The target is ferrous iron transport protein A from Bacillota.

Target sequence: MTLANSVKGQTVCIAAIKHPMVRAQAIRFGISEGETVMIQEIIPAGPVIVRKKHQELAIGRKMAEDIQITLVS

Starting nanobody (VHH), numbered sequentially along the chain: QVQLQESGGGLVQAGGSLRLSCTTSGFDIIYYYLSWFRQAPGEEREFVGEIKGVSGSTRYADSVKGRFTISRDNAKNTFYLQMNSLKTEDTAVYYCARLPADDDGYPVIVRLPWGQGTQVTVSS

A model of the two together, with the target as the first chain:
């Protein structure tokens, strides 16, 4: 299950980020393995908008395809 | 600093038209997807449409397709939402946003600076 396949309103845990360049950029925004984010919006064939604490982040679809997740709720 | 400012909202009768503007600064709009969202009272913010950076191609939510048109003026760092055939269901606060371009290149993450929006009210 990837972040790109998530559904609006889900809370997900980041399970793995495979590509090192994707992982490095995600860490700068506090997105790393073990962190929890809420899926705020899914733009069809476009970015995934997530909420972490008090900030909303738009994650490009190709990056979101590389982020493996597990459903928390 | 990155800024997006919505304007052009107002009160309009059903069937009418209105053009919203999003004036931007602090970034080059051709490198991003530029999007409109809206939020009705008590509801979640929803996607309305977008215009892609370099190509200028557009897409829209089904609820507004054929009635709304997004355009831009790169020289003014401004993009627009032309709303025609307005319905009472279109009543909402409208927000503009920049989003990462979802091209073949390296993916990016973008923080979303939501502004105060511009109120559109469609009366029957």
């Amino acid at each position: 299950m990837t972040l790109a396949n998530s559904v609006k309103g889900q809370t997900v845990c980041i399970a793995a980020i495979k590509h090192p360049m994707v992982r490095a950029q995600a860490i700068r925004f506090g997105i790393s393995e073990g962190e929890t984010v809420m899926i705020q919006e899914i733009i069809p064939a476009g970015p995934v908008i997530v909420r972490k604490k008090h900030q909303e982040l738009a994650i490009g679809r190709k990056m979101a395809e590389d982020i493996q997740i597990t459903l928390v709720s | 600093q990155v800024q997006l400012q919505e304007s052009g909202g107002g009160l309009v009768q059903a069937g009418g038209s209105l053009r919203l503007s999003c004036t931007t600064s602090g970034f080059d709009i051709i490198y991003y997807y530029l999007s409109w969202f809206r939020q009705a009272p008590g509801e979640e913010r929803e996607f309305v449409g977008e215009i892609k950076g370099v190509s200028g191609s557009t897409r829209y939510a089904d609820s507004v397709k054929g009635r709304f048109t997004i355009s831009r003026d790169n020289a003014k760092n401004t993009f627009y939402l032309q709303m025609n055939s307005l319905k009472t269901e279109d009543t909402a606060v409208y927000y503009c946003a920049r989003l990462p371009a979802d091209d073949d290149g390296y993916p990016v993450i973008v923080r979303l600076p939501w502004g105060q929006g511009t109120q559109v009210t469609v009366s029957s």

All structures and binding outcomes described here come from computation, and none has been measured.

Here Y106R, in the binder's CDR3, is examined. Predicted binding to the target is essentially unaffected by it. Y106 only grazes Q25 on a target helix, and the arginine finds no lasting partner. Trading an aromatic ring for a long, charged side chain seems to matter little at the rim of the interface, and the starting design remains the baseline.

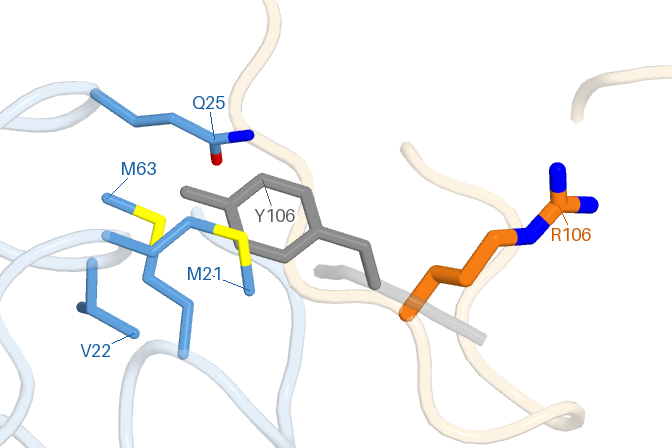
Y106R is shown near target M21, V22, Q25 and M63, with the old side chain in gray, the new one in orange and target residues in blue. Here and below, any dashes link polar atoms that lie close in one sampled model; only those that persist from model to model count as bonds in the text.

For the Y106G variant, the predicted affinity improves. Glycine makes no steady contact, but its neighbors shift: binder V108 replaces P107 against target M63, binder I109 leaves target A26, and binder D102 loses a hydrogen bond to the backbone of target R61. Since arginine made no difference here, the gain may come from the freedom glycine gives the loop to settle. Y106G is carried forward.

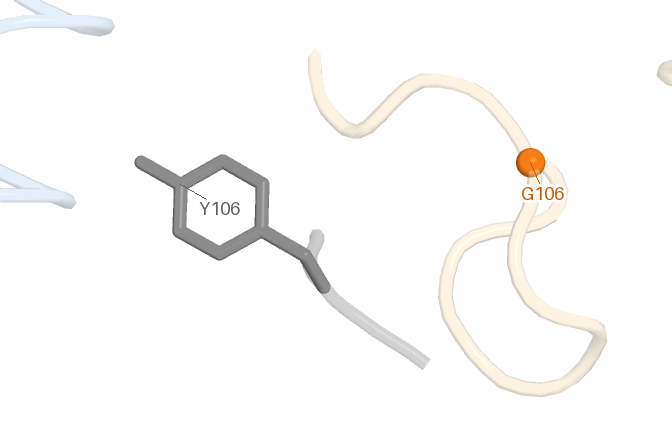
Y106G is shown with the old binder laid onto the new pose and no target residue close enough to draw.

I109N/L112N, applied to this baseline, yields a far looser binder in the prediction. In the baseline, I109 rests on target F29, L57 and M63, while L112 lies against target I49, E56 and A58 and shares a backbone hydrogen bond with E56. The variant cannot be placed reliably on the target. Burying two polar amides on this largely hydrophobic surface is probably costly, though the two edits' shares cannot be separated. Neither is kept.

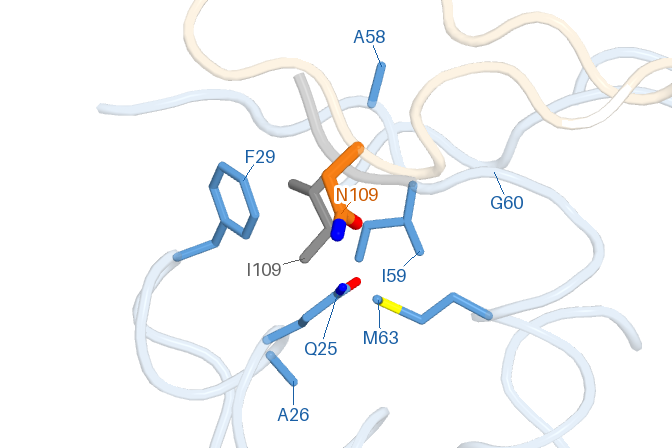
The I109N edit is shown among target Q25, A26, F29, A58, I59, G60 and M63.

Following V108G, the modelled complex is more stable. This CDR3 position gives up the valine's packing against target Q25 and M63 but keeps its backbone hydrogen bond with target G60. Binder D102 regains its bond to the target R61 backbone, and binder L112 now reaches target L57. The backbone appears to be what counts at 108, and removing the branched side chain may let the loop seat better. V108G joins the baseline.

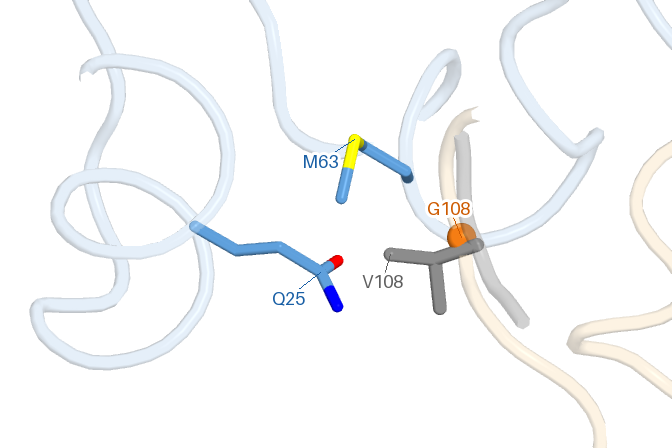
V108G is shown beside target Q25 and M63.

Here D102N, also in CDR3, is examined. Computed binding is about the same with it. The aspartate hydrogen-bonds to the backbone of target R61, K62 and M63 at the start of a helix, where exposed NH groups generally suit a carboxylate. Asparagine merely brushes K62 and M63. The contacts do not explain why losing those bonds costs so little. The baseline keeps D102.

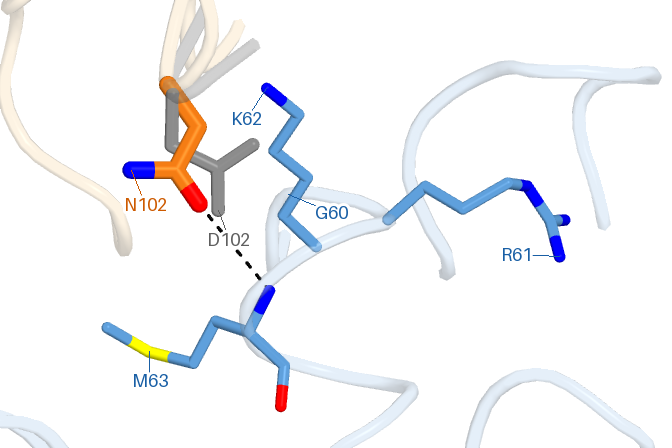
D102N is shown with target G60, R61, K62 and M63.

For the P100Y variant, the expected affinity declines sharply. The CDR3 proline fits against target P47, A58, I59 and G60, a patch spanning two strands, and with tyrosine no dependable binding pose emerges. A compact ring suits such a close approach. Tyrosine is probably too large for the space, and it also removes proline's restraint on the loop. P100 stays.

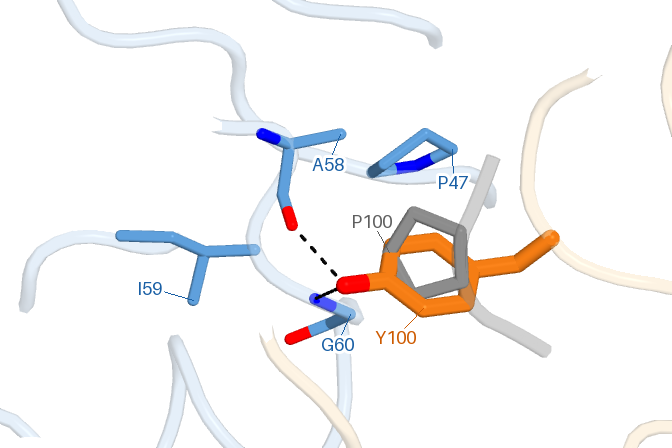
P100Y is shown against target P47, A58, I59 and G60.

V110F, applied to the baseline, yields a binder predicted to be about equivalent. Either residue at this CDR3 position pairs its backbone with target A58, and phenylalanine adds packing on that residue. Contacts appear elsewhere, including binder Y33 on target P47 and binder L99 on target I49, but binder I109 and L112 both lose target L57. The gains and losses may cancel around an unchanged backbone bond. The edit is not kept.

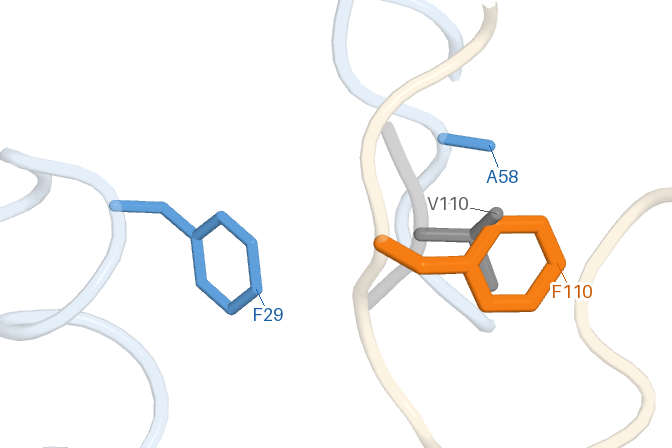
V110F is shown with target F29 and A58.

Following K52R in CDR2, the complex is predicted to be about equally stable. Neither lysine nor arginine holds a contact with the target, and the positive charge is conserved. Binder Y33 comes to rest on target P47 without evident benefit, so the baseline is unchanged.

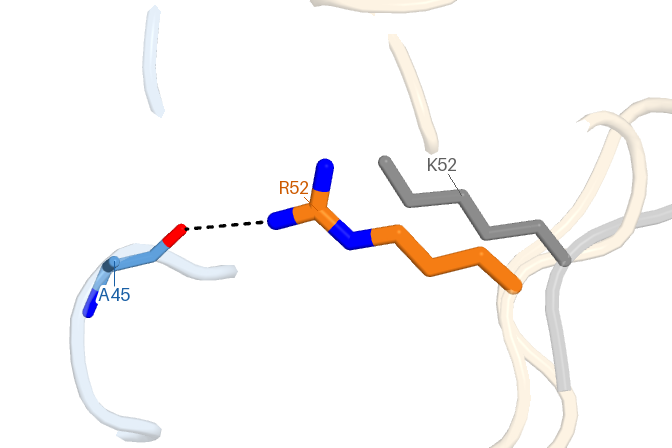
K52R is shown near target A45.

Here I109R is examined. Predicted binding is greatly diminished by it. In the baseline, I109 sits where the target's helices meet a strand, touching Q25, F29, L57, I59 and M63. With arginine, the model finds no convincing placement for the binder. A long, charged side chain is probably hard to accommodate in this mostly nonpolar pocket, and this time the loss traces to position 109 alone. The edit is dropped.

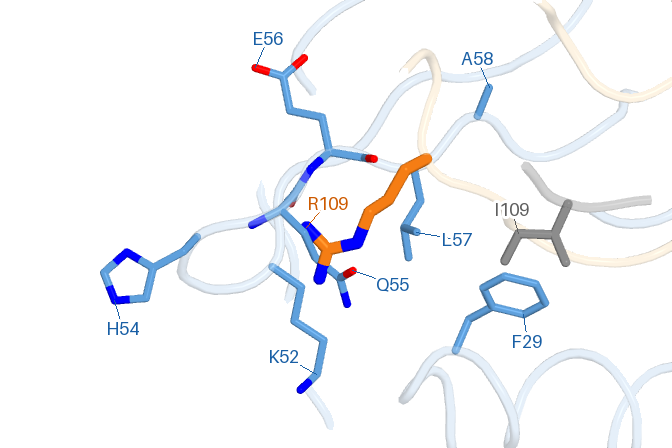
I109R is shown with the variant laid onto the earlier design's pose, near target residues including F29, Q55, E56, L57 and A58.

For the R111P variant, the computed affinity holds steady. The CDR3 arginine lies along target F29 and L57 and hydrogen-bonds to target Q55, whereas proline retains only F29. Binder L112 also loses target L57, and binder W114 stops packing against target E56. Arginine's extra contacts may be worth little, or proline's rigidity may offset their loss. R111 remains in the baseline.

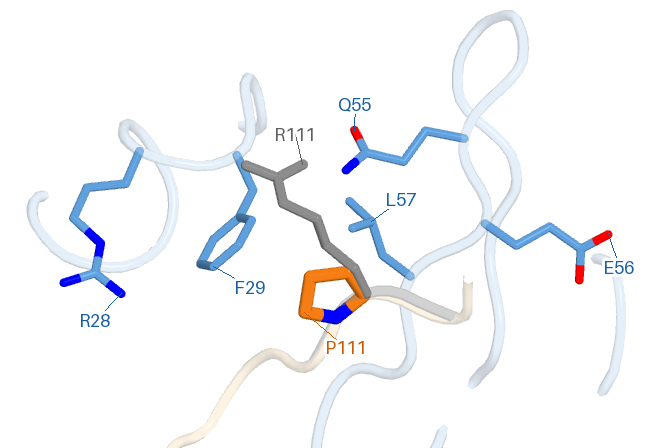
R111P is shown with target R28, F29, Q55, E56 and L57.

L99F/D102I, applied to CDR3, yields a much looser binder in the model. Phenylalanine extends the leucine's contact with target P47 to I49 and A58, while the binder's framework F37 loses its place on I49. Isoleucine at 102 has no side-chain group to bond with the backbone of target R61, K62 and M63, and only skims the last two. Binder D103 trades packing on K62 for a salt bridge with it. Because D102N gave up the same hydrogen bonds with little effect, their loss alone is an unlikely explanation. Crowding at 99 or a nonpolar group beside the helix backbone could each contribute. Both edits are discarded.

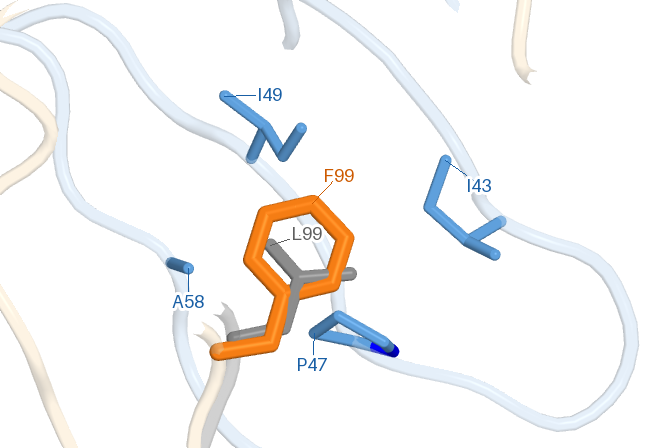
The L99F edit is shown with target I43, P47, I49 and A58.

Following R59T, the modelled complex is about as stable as before. The CDR2 arginine reaches a target loop and hydrogen-bonds to the backbone of P44, while the shorter threonine makes no persistent contact. That bond seems to add little, as is common where water can take a partner's place. The baseline is unchanged.

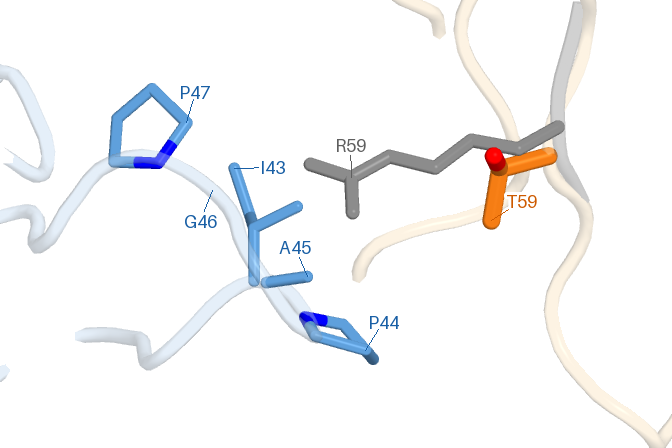
R59T is shown beside target I43, P44, A45, G46 and P47.

Here R111Y/L112I is examined. Predicted binding to the target is enhanced by the pair. Tyrosine keeps the contacts with target F29 and L57 and packs against target Q55 in place of the arginine's hydrogen bond. Isoleucine repeats the leucine's contacts with target I49, E56, L57 and A58, including the backbone bond to E56. Elsewhere, binder Y33 gains target P47 and binder I109 loses L57. A flat aromatic ring plausibly covers F29 and L57 better than a flexible, charged chain, although this variant alone cannot assign the credit. Both edits enter the baseline.

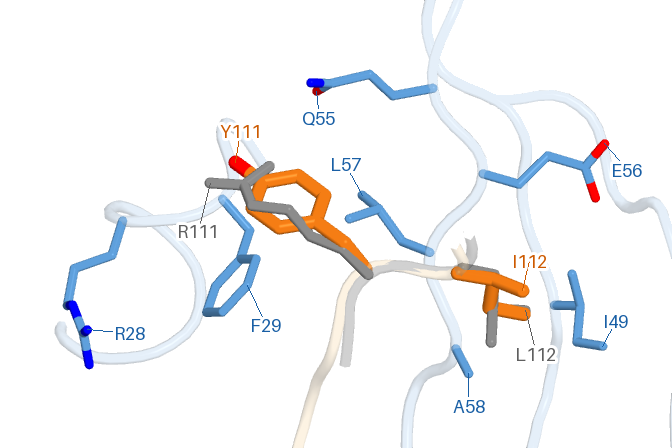
R111Y/L112I is shown with target R28, F29, I49, Q55, E56, L57 and A58.

For the Y111P variant, the predicted affinity declines. Proline again touches only target F29, giving up Q55 and L57, and the return of binder I109 to L57 does not make up the difference. Proline roughly matched arginine earlier but falls short of tyrosine, which suggests that the ring's broad packing supplies something neither of the others does. Y111 is retained.

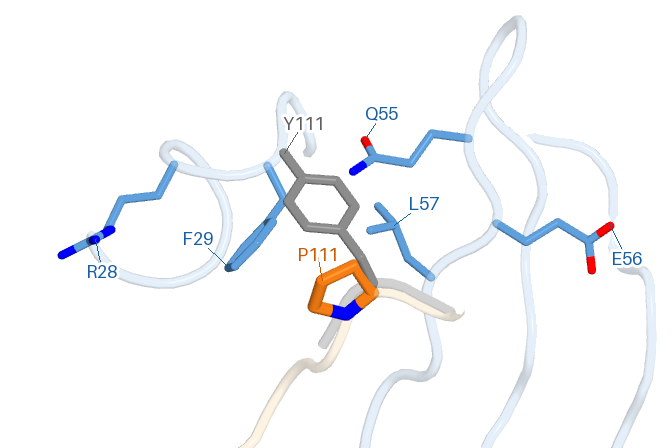
Y111P is shown with target R28, F29, Q55, E56 and L57.

I109V/Y111S, applied to the baseline, yields a binder expected to hold the target more loosely. Valine still meets target F29, I59 and M63, and a backbone hydrogen bond to target Q25 replaces the packing there. Serine makes only glancing contact with the target F29, Q55 and L57 surface that tyrosine covered. Both edits remove nonpolar bulk. The contacts point more toward position 111, but a cost from the smaller valine cannot be excluded. Neither edit is carried forward.

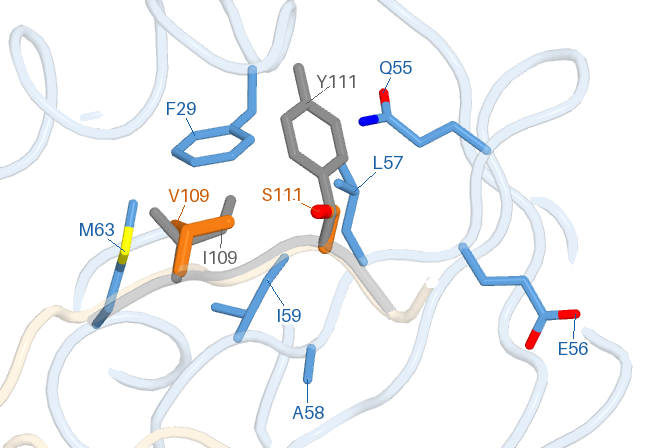
I109V/Y111S is shown with target F29, Q55, E56, L57, A58, I59 and M63.

Following R59N, the computed stability of the complex is about the same. Asparagine loses the arginine's hydrogen bond to the target P44 backbone and only grazes target I43 and P44. This agrees with R59T: two shorter, neutral residues each give up the bond at no clear cost. The baseline keeps R59.

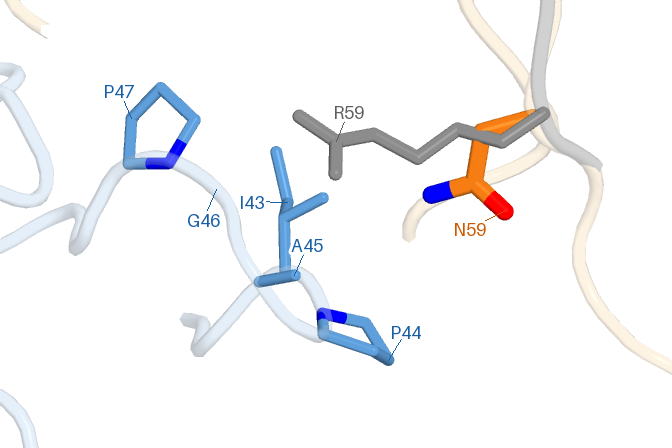
R59N is shown beside target I43, P44, A45, G46 and P47.

Here G106Y/I112L, which restores two starting residues, is examined. Modelled binding is diminished by it. Leucine makes the same target contacts as isoleucine, and position 106 has no steady contact with either residue. The changes lie elsewhere: binder D102 loses its packing and hydrogen bond with target K62, binder Y33 leaves target P47, and binder I109 gains target A26 and L57. Given the earlier benefit of Y106G, an indirect effect of tyrosine on the loop's shape is a reasonable reading. The baseline stands.

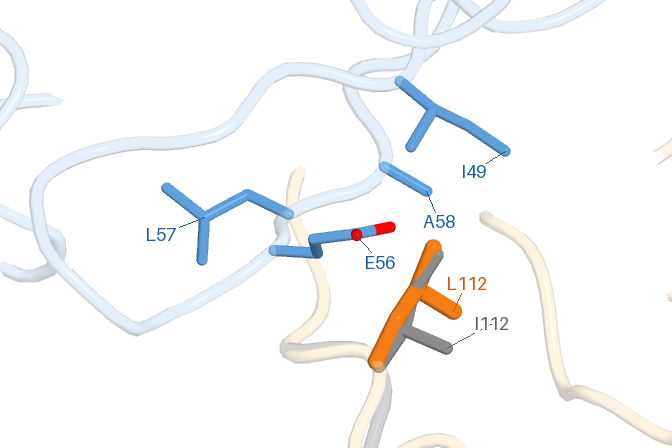
The I112L edit of this pair is shown with target I49, E56, L57 and A58.

For the E50A variant, the expected affinity is little changed. The CDR2 glutamate hardly reaches target I43, and alanine makes no lasting contact. Binder Y33 picks up target G46 and binder L99 picks up I43, but removing the charge brings no clear gain, so E50 stays.

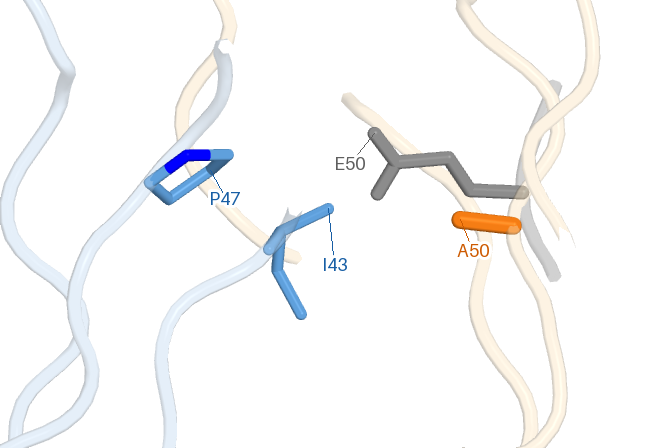
E50A is shown near target I43 and P47.

I112L, applied alone, yields a binder predicted to be on a par with the baseline. Leucine preserves the packing on target I49, E56, L57 and A58 and the backbone bond with E56, although binder Y33 loses target P47 and binder D102 its bond to target R61. The two isomers thus appear interchangeable here. That points to G106Y as the main cause of the decline with G106Y/I112L, and to R111Y as the main source of the gain with R111Y/L112I. The baseline keeps I112.

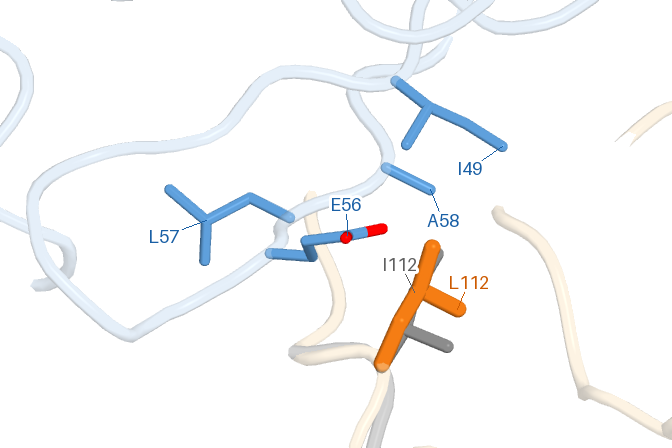
I112L is shown with target I49, E56, L57 and A58.

The best design overall carries Y106G/V108G/R111Y/L112I. Its interface is modelled with confidence, and its predicted binding is far better than that of the starting design.

Final sequence: QVQLQESGGGLVQAGGSLRLSCTTSGFDIIYYYLSWFRQAPGEEREFVGEIKGVSGSTRYADSVKGRFTISRDNAKNTFYLQMNSLKTEDTAVYYCARLPADDDGGPGIVYIPWGQGTQVTVSS

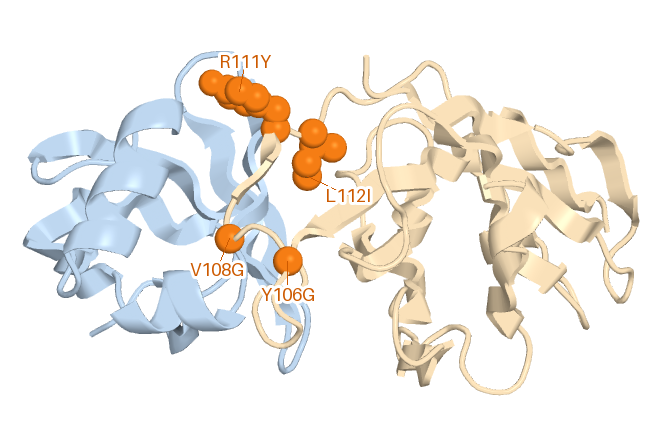
The whole final complex is shown with the target in pale blue, the binder in pale orange and the side chains that differ from the start as orange spheres.

Against this target, the predictions favor a CDR3 that runs along the target segment from Q55 to G60, with binder positions 108, 110 and 112 bonding backbone to backbone with target G60, A58 and E56. Fitted, largely nonpolar side chains surround those bonds. The favored residues are a compact proline at 100 against target P47 and A58 to G60, isoleucine at 109 among target F29, I59 and M63, tyrosine at 111 across target F29, Q55 and L57, and isoleucine or leucine at 112 over target I49. Glycine is favored at 106 and 108, probably because it lets the loop settle.

Around this core, the binder's framework F37 and F47 cover target I49 and I43, and its R45 and W114 engage target E56, though no variant edits these positions. The edits tried at binder positions 50, 52, 59 and 110 make little predicted difference, and 102 accepts asparagine as well as aspartate. The predictions disfavor a bulky ring at 100, arginine at 109 and the loss of the aromatic ring at 111, as well as asparagines at both 109 and 112 and the combination L99F/D102I.